Designing an antibody Fv against a DOMON-like domain-containing protein

Target sequence: MASYELSAFDRFHAVSVVGAIEQQAPHTLNVGFWIRDPNQLIVWPQEVAAHPRQDFLWEETCFEIFVGVHDEDYYREINLSPSQAWQSYQFEEYRYPESMPPLAAYDIELNHLKRTHYGLNVSLDLGQFMQQHRLKWANLYLGLTAVLKTKEGMQYYAMQHSGKSADFHNKRDWLHQF

Starting heavy (HC) and light (LC) chains, each numbered sequentially: VH: DVQLQESGPSLVKPSQTLSLTCSVTGDSITSHTWSWIRKFPGNRLEYMGYVSIRGKARYNPSLKSRISITRDTSKNQYYLDLNSVTTEDTATYYCANLWRGYWGQGTLVTVSA VL: DIVLTQSPATLSVTPGNSVSLSCRASQSVYNYLHWYQQKSHESPRLLIKFASTRVSGIPSRFSGSGSGTDFTLSINSVETEDFGMYFCQQIGSFPPTFGGGTKLEIK

In silico complex, binder last:
Amino acid sequence: MASYELSAFDRFHAVSVVGAIEQQAPHTLNVGFWIRDPNQLIVWPQEVAAHPRQDFLWEETCFEIFVGVHDEDYYREINLSPSQAWQSYQFEEYRYPESMPPLAAYDIELNHLKRTHYGLNVSLDLGQFMQQHRLKWANLYLGLTAVLKTKEGMQYYAMQHSGKSADFHNKRDWLHQF
Amino acid sequence: DVQLQESGPSLVKPSQTLSLTCSVTGDSITSHTWSWIRKFPGNRLEYMGYVSIRGKARYNPSLKSRISITRDTSKNQYYLDLNSVTTEDTATYYCANLWRGYWGQGTLVTVSA
Amino acid sequence: DIVLTQSPATLSVTPGNSVSLSCRASQSVYNYLHWYQQKSHESPRLLIKFASTRVSGIPSRFSGSGSGTDFTLSINSVETEDFGMYFCQQIGSFPPTFGGGTKLEIK
């Protein structure tokens, strides 16, 4: 298990976010997000009864996982809402295709998504994605991000912010190696 | 408002290079993917290729040996070069941001001797 | 490349009547199918994205349906301004490809 402190792009320190990553054989990815919000600044979306796929989750508080492939341009983005909604998107290269919403990916499945007292836990099945592309864990790397809707505005958290603007699709910022 | 305008010659001789410019106003060329599409006589549309947000080009395989798409971010323009043209390259050429649905007016290029 | 076959090639209609235009893909494109209108001397105009989502500003008489390989554009109560060419386009696989078009003309 590896853990990463996520930082806001802006100089915003009122909320701390930690992400933890665990691979589980053969193709299960487990991620936990832990939030410390002592001033209760985060606006949490309302929980739904099931795990529907839903677009535009980043317009509210949303946790995201980027799955990159070493030496390849294509990647997957998984969006996870505290509401229990989720979505997976496929890209052939940096933000391509530029469709809005992005093209959904159906080769990543949700095992479970649970809102916890301190944040959010997710388990993903990467089996179809990894088998279709003949990938092993060593071929993958991971980025963790969060869009936090706060009472004071939107904040963009990532493992790293290497660019001049908040840009979660910068592969340089996807720091987790397997 | 985003606007795209094609410019270039309307007549090109066989074996020469067809060169077109797309001028973009109302948005930065580095913020989106920009495409070239052509429409032949008889209403057949062909996607030619794009230049990406990061300046990388990708081409329809049917044109790969003859096509080049480039951009100049300082002029907010992108370009089409199509080499070794024949009369079969006679078409109306469009620049477009395909994904947002913005198209230029189109420019007819005739290839004839 | 994914081939899109549109039918009919020409459709004659009296204004006020309804029509359906067909687009068939050579392999599944899921719902990654767009519809365009192009009138004479104009650039293409996006009507429907993702098979069934009407673009903002497009009249409600236009609707799209279908998924996989078979898609339909419906125009309820055709108006005189609707005459022109209609193209389908797939975006599910590079390169994007277009159908051959259906000409909608006055009967």
């Amino acid at each position: 298990m590896a853990s990463y402190e996520l930082s806001a792009f802006d100089r915003f320190h009122a909320v701390s976010v930690v992400g933890a990553i665990e691979q589980q054989a053969p193709h299960t990815l487990n991620v936990g997000f832990w939030i410390r919000d002592p001033n209760q600044l985060i606006v949490w979306p309302q929980e739904v009864a099931a795990h529907p796929r839903q677009d535009f989750l980043w317009e509210e508080t949303c946790f995201e996982i980027f799955v990159g492939v070493h030496d390849e341009d294509y990647y997957r983005e998984i969006n996870l809402s505290p509401s229990q909604a989720w979505q997976s998107y496929q890209f052939e290269e940096y933000r391509y295709p530029e469709s809005m919403p992005p093209l959904a990916a159906y080769d990543i499945e949700l095992n479970h998504l649970k809102r916890t007292h301190y944040g959010l836990n997710v388990s993903l099945d990467l089996g179809q994605f990894m088998q279709q592309h003949r990938l092993k864990w060593a071929n993958l790397y991971l980025g963790l991000t969060a869009v936090l809707k706060t009472k004071e505005g939107m904040q963009y958290y990532a493992m790293q912010h290497s660019g001049k603007s908040a840009d979660f699709h910068n592969k340089r910022d996807w720091l987790h190696q397997f | 408002d985003v606007q795209l305008q094609e410019s270039g010659p309307s007549l090109v001789k066989p074996s020469q290079t067809l060169s077109l410019t797309c001028s973009v106003t109302g948005d930065s060329i580095t913020s989106h993917t920009w495409s070239w599409i052509r429409k032949f006589p008889g209403n057949r549309l062909e996607y030619m290729g794009y230049v990406s947000i990061r300046g990388k080009a990708r081409y329809n395989p049917s044109l790969k040996s003859r096509i080049s798409i480039t951009r100049d971010t300082s002029k907010n323009q992108y370009y089409l070069d199509l080499n070794s043209v024949t009369t079969e390259d006679t078409a109306t050429y469009y620049c477009a941001n395909l994904w947002r649905g913005y198209w230029g007016q189109g420019t007819l290029v005739t290839v004839s001797a | 490349d994914i081939v899109l076959t549109q039918s009919p090639a020409t459709l004659s209609v009296t204004p006020g009547n309804s029509v359906s235009l067909s687009c068939r893909a050579s392999q599944s494109v899921y719902n990654y199918l767009h519809w365009y209108q192009q009138k004479s001397h104009e650039s293409p105009r996006l009507l429907i994205k993702f098979a069934s989502t009407r673009v903002s500003g497009i009249p409600s008489r236009f609707s799209g349906s279908g998924s996989g390989t078979d898609f339909t554009l419906s125009i309820n109560s055709v108006e005189t301004e609707d005459f022109g060419m209609y193209f389908c386009q797939q975006i599910g696989s590079f390169p994007p490809t277009f159908g051959g078009g259906t000409k909608l003309e006055i009967k």

All structures and outcomes here are computed predictions, untested by experiment.

1. Problem: Is LC Phe94His predicted to improve on the starting design? Solution: No, it is a large step backward. Phe94, in CDR-L3, only grazes target Glu92 and Tyr96, and the smaller, more polar histidine yields no reliable complex. Such light contacts do not explain the size of the loss.

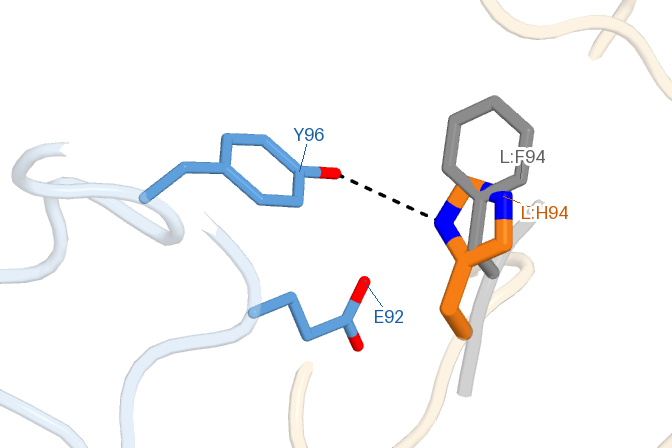
LC Phe94His beside target Glu92 and Tyr96, with the old side chain gray, the new one orange and target residues blue. Dashes in these pictures mark polar contacts in a single prediction; the discussion ignores those that don't recur across predictions.

2. Problem: What happens to predicted binding with HC Tyr50Arg and Ser52Asn? Solution: It gets much weaker. In CDR-H2, Tyr50 hydrogen-bonds to target Glu93 and packs against Glu93 and Tyr96, while Ser52 brushes Glu93. The variant has no dependable pose. Losing the ring may matter, but the two mutations cannot be separated.

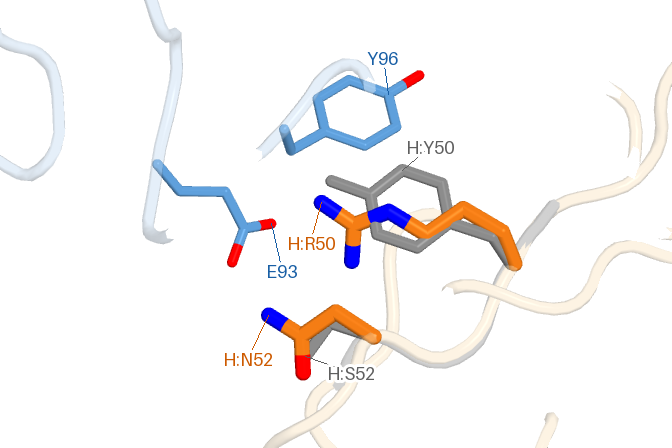
HC Tyr50Arg and Ser52Asn overlaid on the earlier pose, near target Glu93 and Tyr96.

3. Problem: Would HC Arg54Trp strengthen the modelled grip? Solution: No, it weakens it greatly. Arg54, in CDR-H2, lies against target Tyr94 and hydrogen-bonds to Asn170. Tryptophan leaves the placement uncertain, perhaps because a rigid ring cannot copy arginine's flexible reach and polar tip.

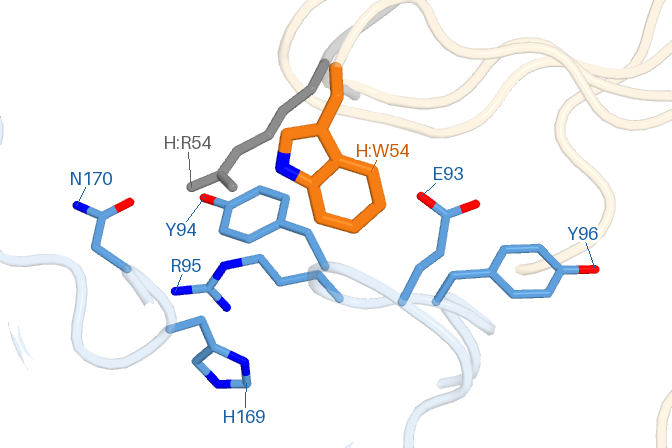
HC Arg54Trp overlaid on the earlier pose, near target Tyr94, Tyr96 and Asn170.

4. Problem: Do HC Tyr50Arg, HC Ser52Gly and LC Tyr32Gly improve on the incumbent? Solution: No, the prediction is far worse. Besides changing both CDR-H2 positions again, this round removes a CDR-L1 tyrosine that packs against target Leu103 and hydrogen-bonds to the Ala104 backbone. No convincing complex emerges, plausibly because both chains lose an aromatic anchor.

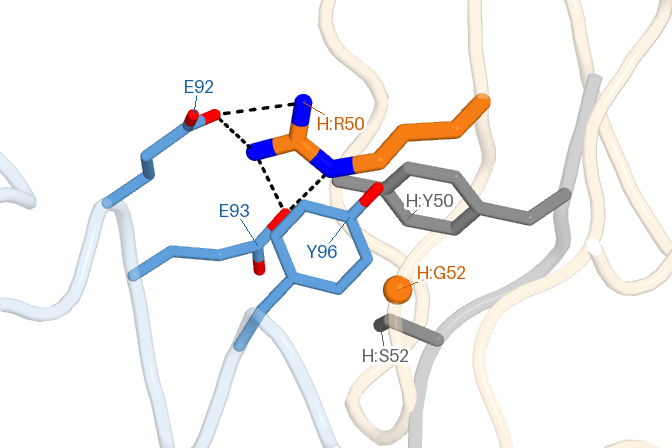
HC Tyr50Arg and Ser52Gly with target Glu92, Glu93 and Tyr96.

5. Problem: What happens if we go with HC Trp99Tyr and LC Ile91Phe? Solution: Predicted binding drops sharply. Trp99, in CDR-H3, spans target Tyr96, Pro97, Glu98 and Ser99, while Ile91, in CDR-L3, skims target Ser99 and Leu103. The variant does not dock reliably. Tyrosine may cover too little of that loop, or phenylalanine may crowd it.

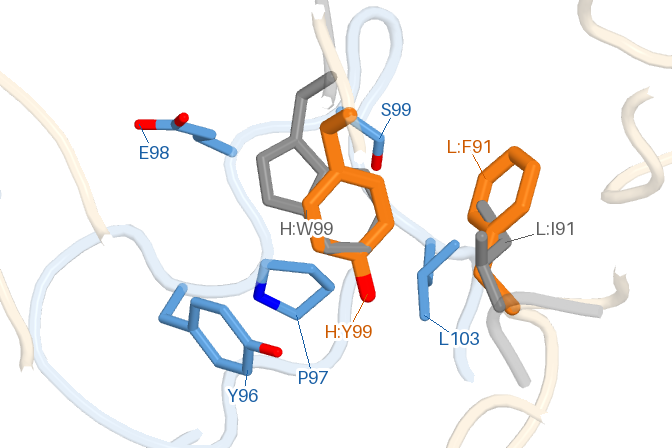
HC Trp99Tyr and LC Ile91Phe with target Tyr96 to Ser99 and Leu103.

6. Problem: Would HC Lys56Leu tighten the predicted hold? Solution: No, it loosens it greatly. Lys56, in CDR-H2, forms a salt bridge with target Asp73. Leucine cannot, and the pose becomes uncertain, suggesting that positive charge helps beside this acidic patch.

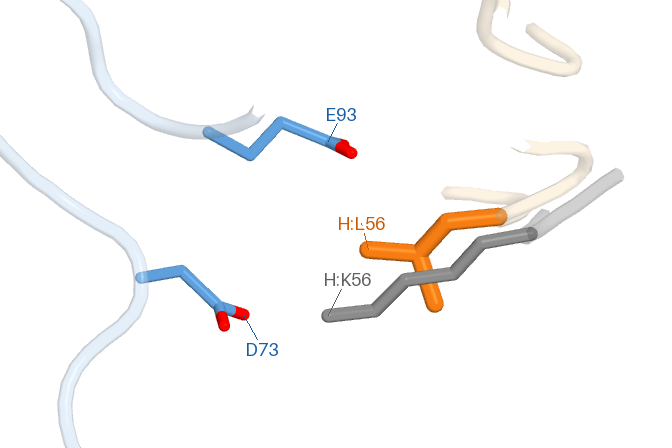
HC Lys56Leu overlaid on the earlier pose, near target Asp73 and Glu93.

7. Problem: Is LC Ile91His an improvement over the incumbent? Solution: No, it is a predicted step backward. Isoleucine's faint contacts with target Ser99 and Leu103 give way to histidine packing against Ser99, and LC Phe94 settles against target Tyr96. These gains do not explain the decline, though a polar ring may fit poorly near Leu103.

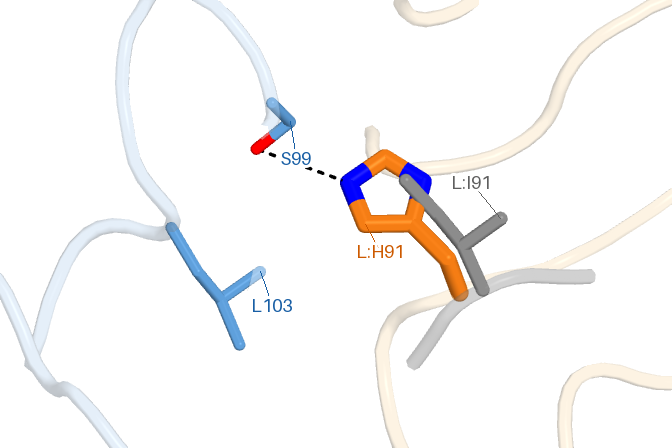
LC Ile91His with target Ser99 and Leu103.

8. Problem: How does binding respond to HC Lys56Thr, HC Trp99Arg and LC Phe94Leu? Solution: It is predicted to fall steeply. The mutations remove the charge paired with target Asp73, the indole covering target Tyr96 to Ser99, and the ring near target Glu92. No trustworthy pose remains, and any of the three could be responsible.

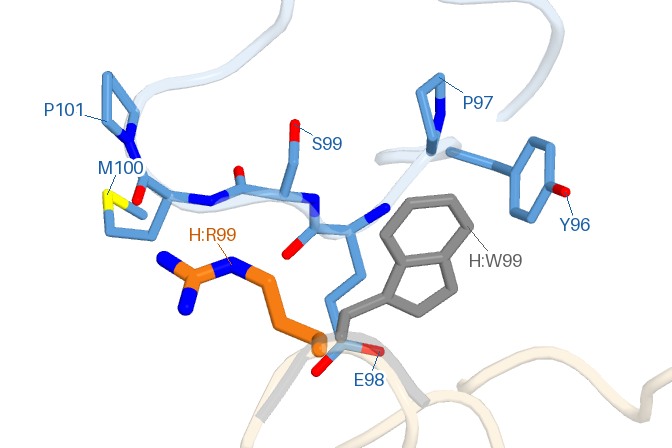
HC Trp99Arg overlaid on the earlier pose, along target Tyr96 to Pro101.

9. Problem: Would HC Arg54Phe, LC Tyr32Ser and LC Ile91Leu strengthen the grip? Solution: No, the modelled grip is much weaker, with no settled arrangement. Phenylalanine cannot keep the hydrogen bond to target Asn170, and serine probably cannot cover target Leu103 as tyrosine does. The effect of the milder swap at LC 91 is unknown.

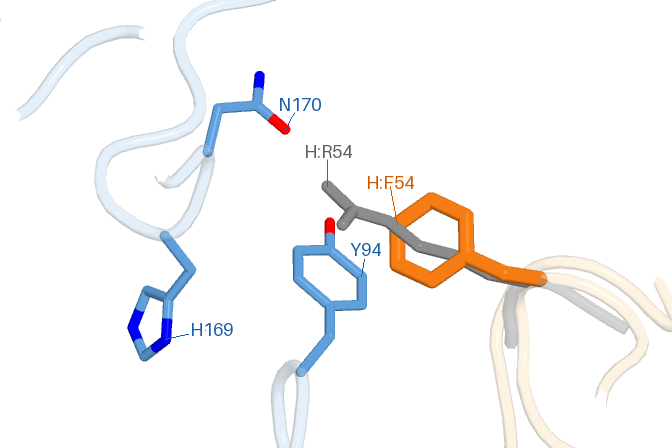
HC Arg54Phe overlaid on the earlier pose, near target Tyr94, His169 and Asn170.

10. Problem: Do LC Tyr30His and Asn31Lys improve on the incumbent? Solution: Yes, they are a predicted improvement. Neither original CDR-L1 residue touches the target consistently. Now His30 packs against target Tyr106, and Lys31 forms a salt bridge with target Asp55. Either may supply the gain, and both carry forward in the new incumbent.

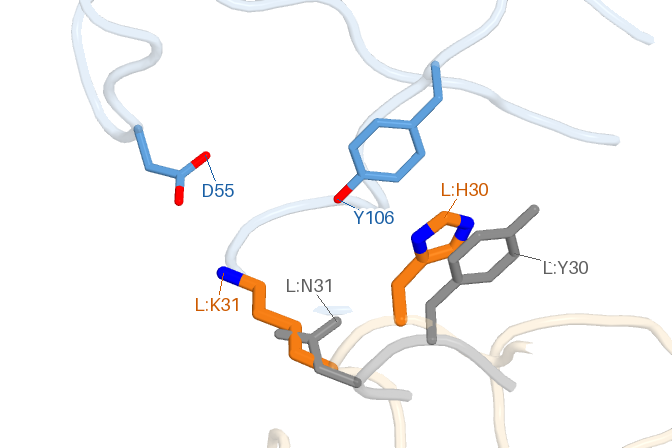
LC Tyr30His and Asn31Lys with target Asp55 and Tyr106.

11. Problem: What happens with HC Tyr50Leu, LC His30Leu and LC Gly92Asp? Solution: Predicted binding gets much weaker, and the docking is unresolved. The leucines replace rings that meet target Glu93, Tyr96 and Tyr106. Aspartate, in CDR-L3, brings negative charge to an acidic target where glycine just touched target Leu103. Each change could contribute.

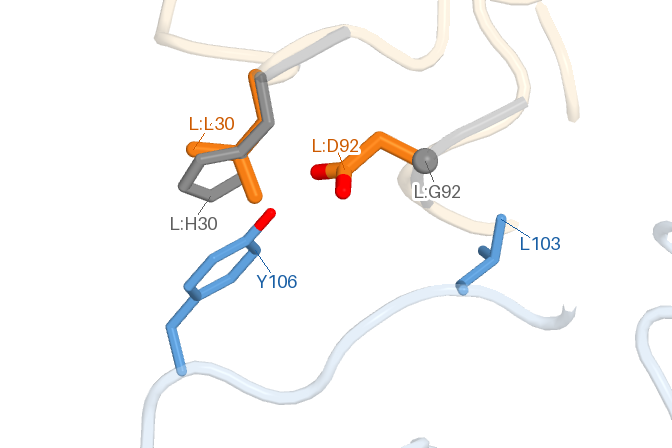
LC His30Leu and Gly92Asp overlaid on the earlier pose, near target Leu103 and Tyr106.

12. Problem: Would LC Phe94Pro firm up the modelled grip? Solution: No, it weakens it. In the incumbent, Phe94 packs against target Tyr96. Proline meets target Glu92 instead, and HC Arg58 gains a salt bridge with target Asp73. Taken with the histidine result, this suggests a preference for a nonpolar aromatic ring.

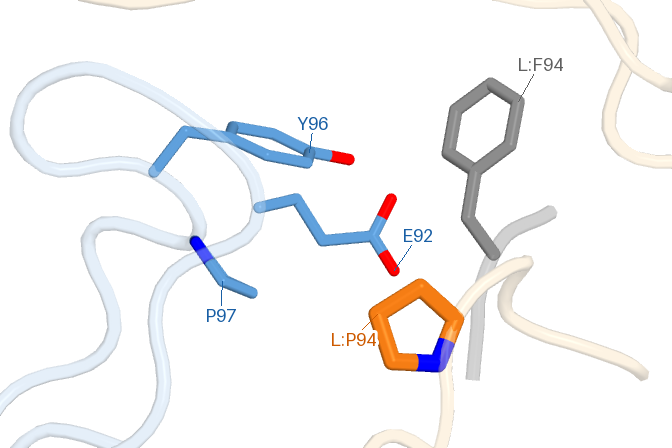
LC Phe94Pro with target Glu92, Tyr96 and Pro97.

13. Problem: Is HC Tyr50Trp better than the incumbent? Solution: No, it is predicted to be worse. Tryptophan still packs against target Glu93 and Tyr96, but its hydrogen bond goes to Tyr96 rather than Glu93. HC Lys56 gains packing with Glu93, while HC Thr33 loses a hydrogen bond to target Glu98 and LC Phe50 leaves target Met100 and Pro101. The larger ring seems to shift the wider interface.

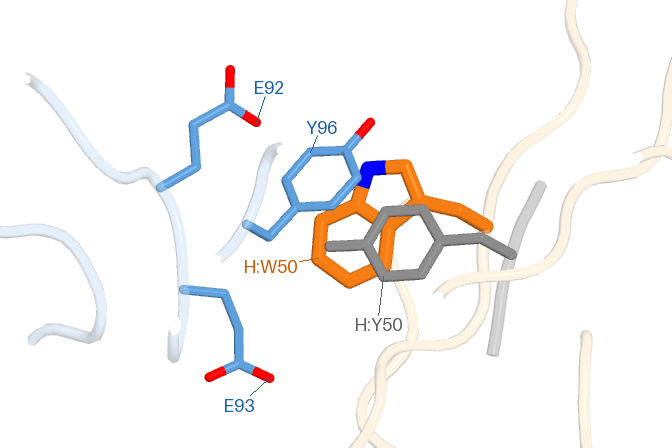
HC Tyr50Trp with target Glu92, Glu93 and Tyr96.

14. Problem: What follows from HC Arg54Asn, HC Lys56Asp and LC Tyr32Ala? Solution: Predicted binding weakens greatly. Asn54 keeps the packing against target Tyr94, but Asp56 loses the salt bridge to target Asp73. Ala32 scarcely reaches target Leu103 and drops the Ala104 hydrogen bond. LC Phe50 trades target Met100 for Ser99, and LC Ile91 closes on Leu103, apparently without making up for the losses.

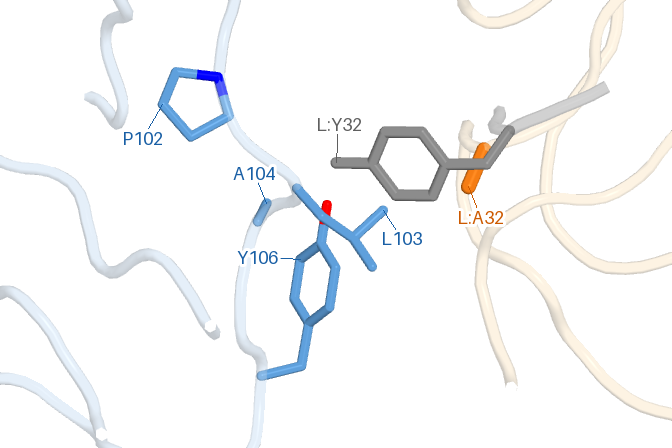
LC Tyr32Ala with target Pro102, Leu103, Ala104 and Tyr106.

15. Problem: Would LC Pro96Leu strengthen the predicted hold? Solution: Yes, it does. Proline, in CDR-L3, makes no lasting target contact, whereas leucine just reaches target Tyr96. That touch alone says little, so better hydrophobic filling or a more relaxed loop may be the cause. Leu96 joins the incumbent.

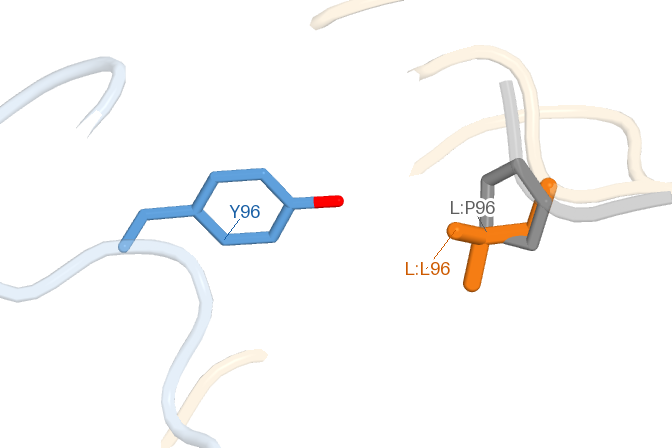
LC Pro96Leu with target Tyr96.

16. Problem: Do HC Ile29Val, HC Ser52Asn and LC Gly92Leu improve on the incumbent? Solution: Yes, the prediction improves. HC 29, in CDR-H1, has no steady target contact before or after. Asn52 turns serine's light touch on target Glu93 into a hydrogen bond, and Leu92 brushes target Gln90 and Glu92 as well as Leu103. LC Tyr32 adds packing with target Tyr106, while LC Phe50 loses target Met100. All three mutations carry forward and share the credit. Asn52 is evidently tolerated here, which makes Tyr50Arg the likelier problem in round 2.

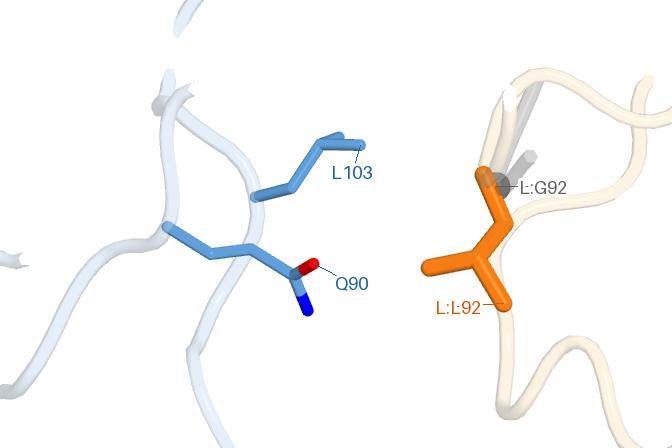
LC Gly92Leu with target Gln90 and Leu103.

The best design carries HC Ile29Val and Ser52Asn with LC Tyr30His, Asn31Lys, Gly92Leu and Pro96Leu. It is predicted to bind far better than the start, with a confidently modelled interface.

Final sequences: VH: DVQLQESGPSLVKPSQTLSLTCSVTGDSVTSHTWSWIRKFPGNRLEYMGYVNIRGKARYNPSLKSRISITRDTSKNQYYLDLNSVTTEDTATYYCANLWRGYWGQGTLVTVSA VL: DIVLTQSPATLSVTPGNSVSLSCRASQSVHKYLHWYQQKSHESPRLLIKFASTRVSGIPSRFSGSGSGTDFTLSINSVETEDFGMYFCQQILSFPLTFGGGTKLEIK

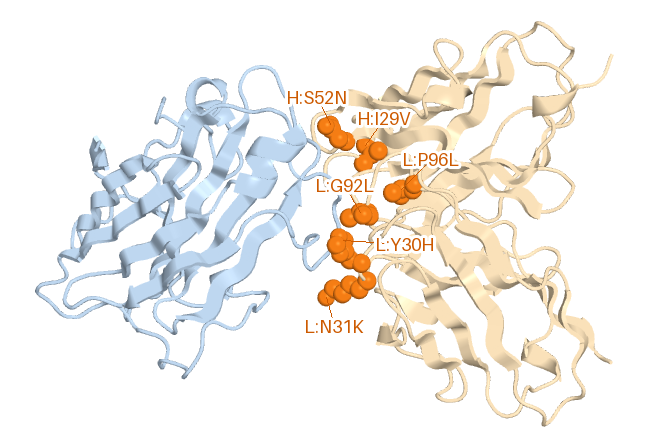
The final complex, with the target pale blue, the binder pale orange and the side chains that differ from the start as orange spheres.

The predictions favor a binder that covers the target's loop from Glu92 to Tyr106 with aromatic rings and polar partners for its glutamates. HC Trp99 lies along target Tyr96 to Ser99, and HC Tyr50 and LC Phe94 both meet target Tyr96. LC Tyr32 covers target Leu103 and Tyr106 and bonds to the Ala104 backbone, flanked by LC His30 at Tyr106 and LC Phe50 at Pro101. Hydrogen bonds run from HC His32 and Thr33 to target Glu98, from HC Tyr50 and Asn52 to Glu93, and from HC Arg54 to Asn170, while HC Arg58 pairs with Glu92.

The predictions also favor leucine at LC 96 and, less certainly, at LC 92. Lysine appears to suit HC 56 and possibly LC 31, although neither salt bridge persists in the final model. The changes to avoid are tryptophan at HC 50 or 54, leucine at HC 56, histidine at LC 91, and histidine or proline at LC 94. Shrinking HC Trp99 or LC Tyr32 and adding acidic residues also look unfavorable, though these are seen only alongside other mutations.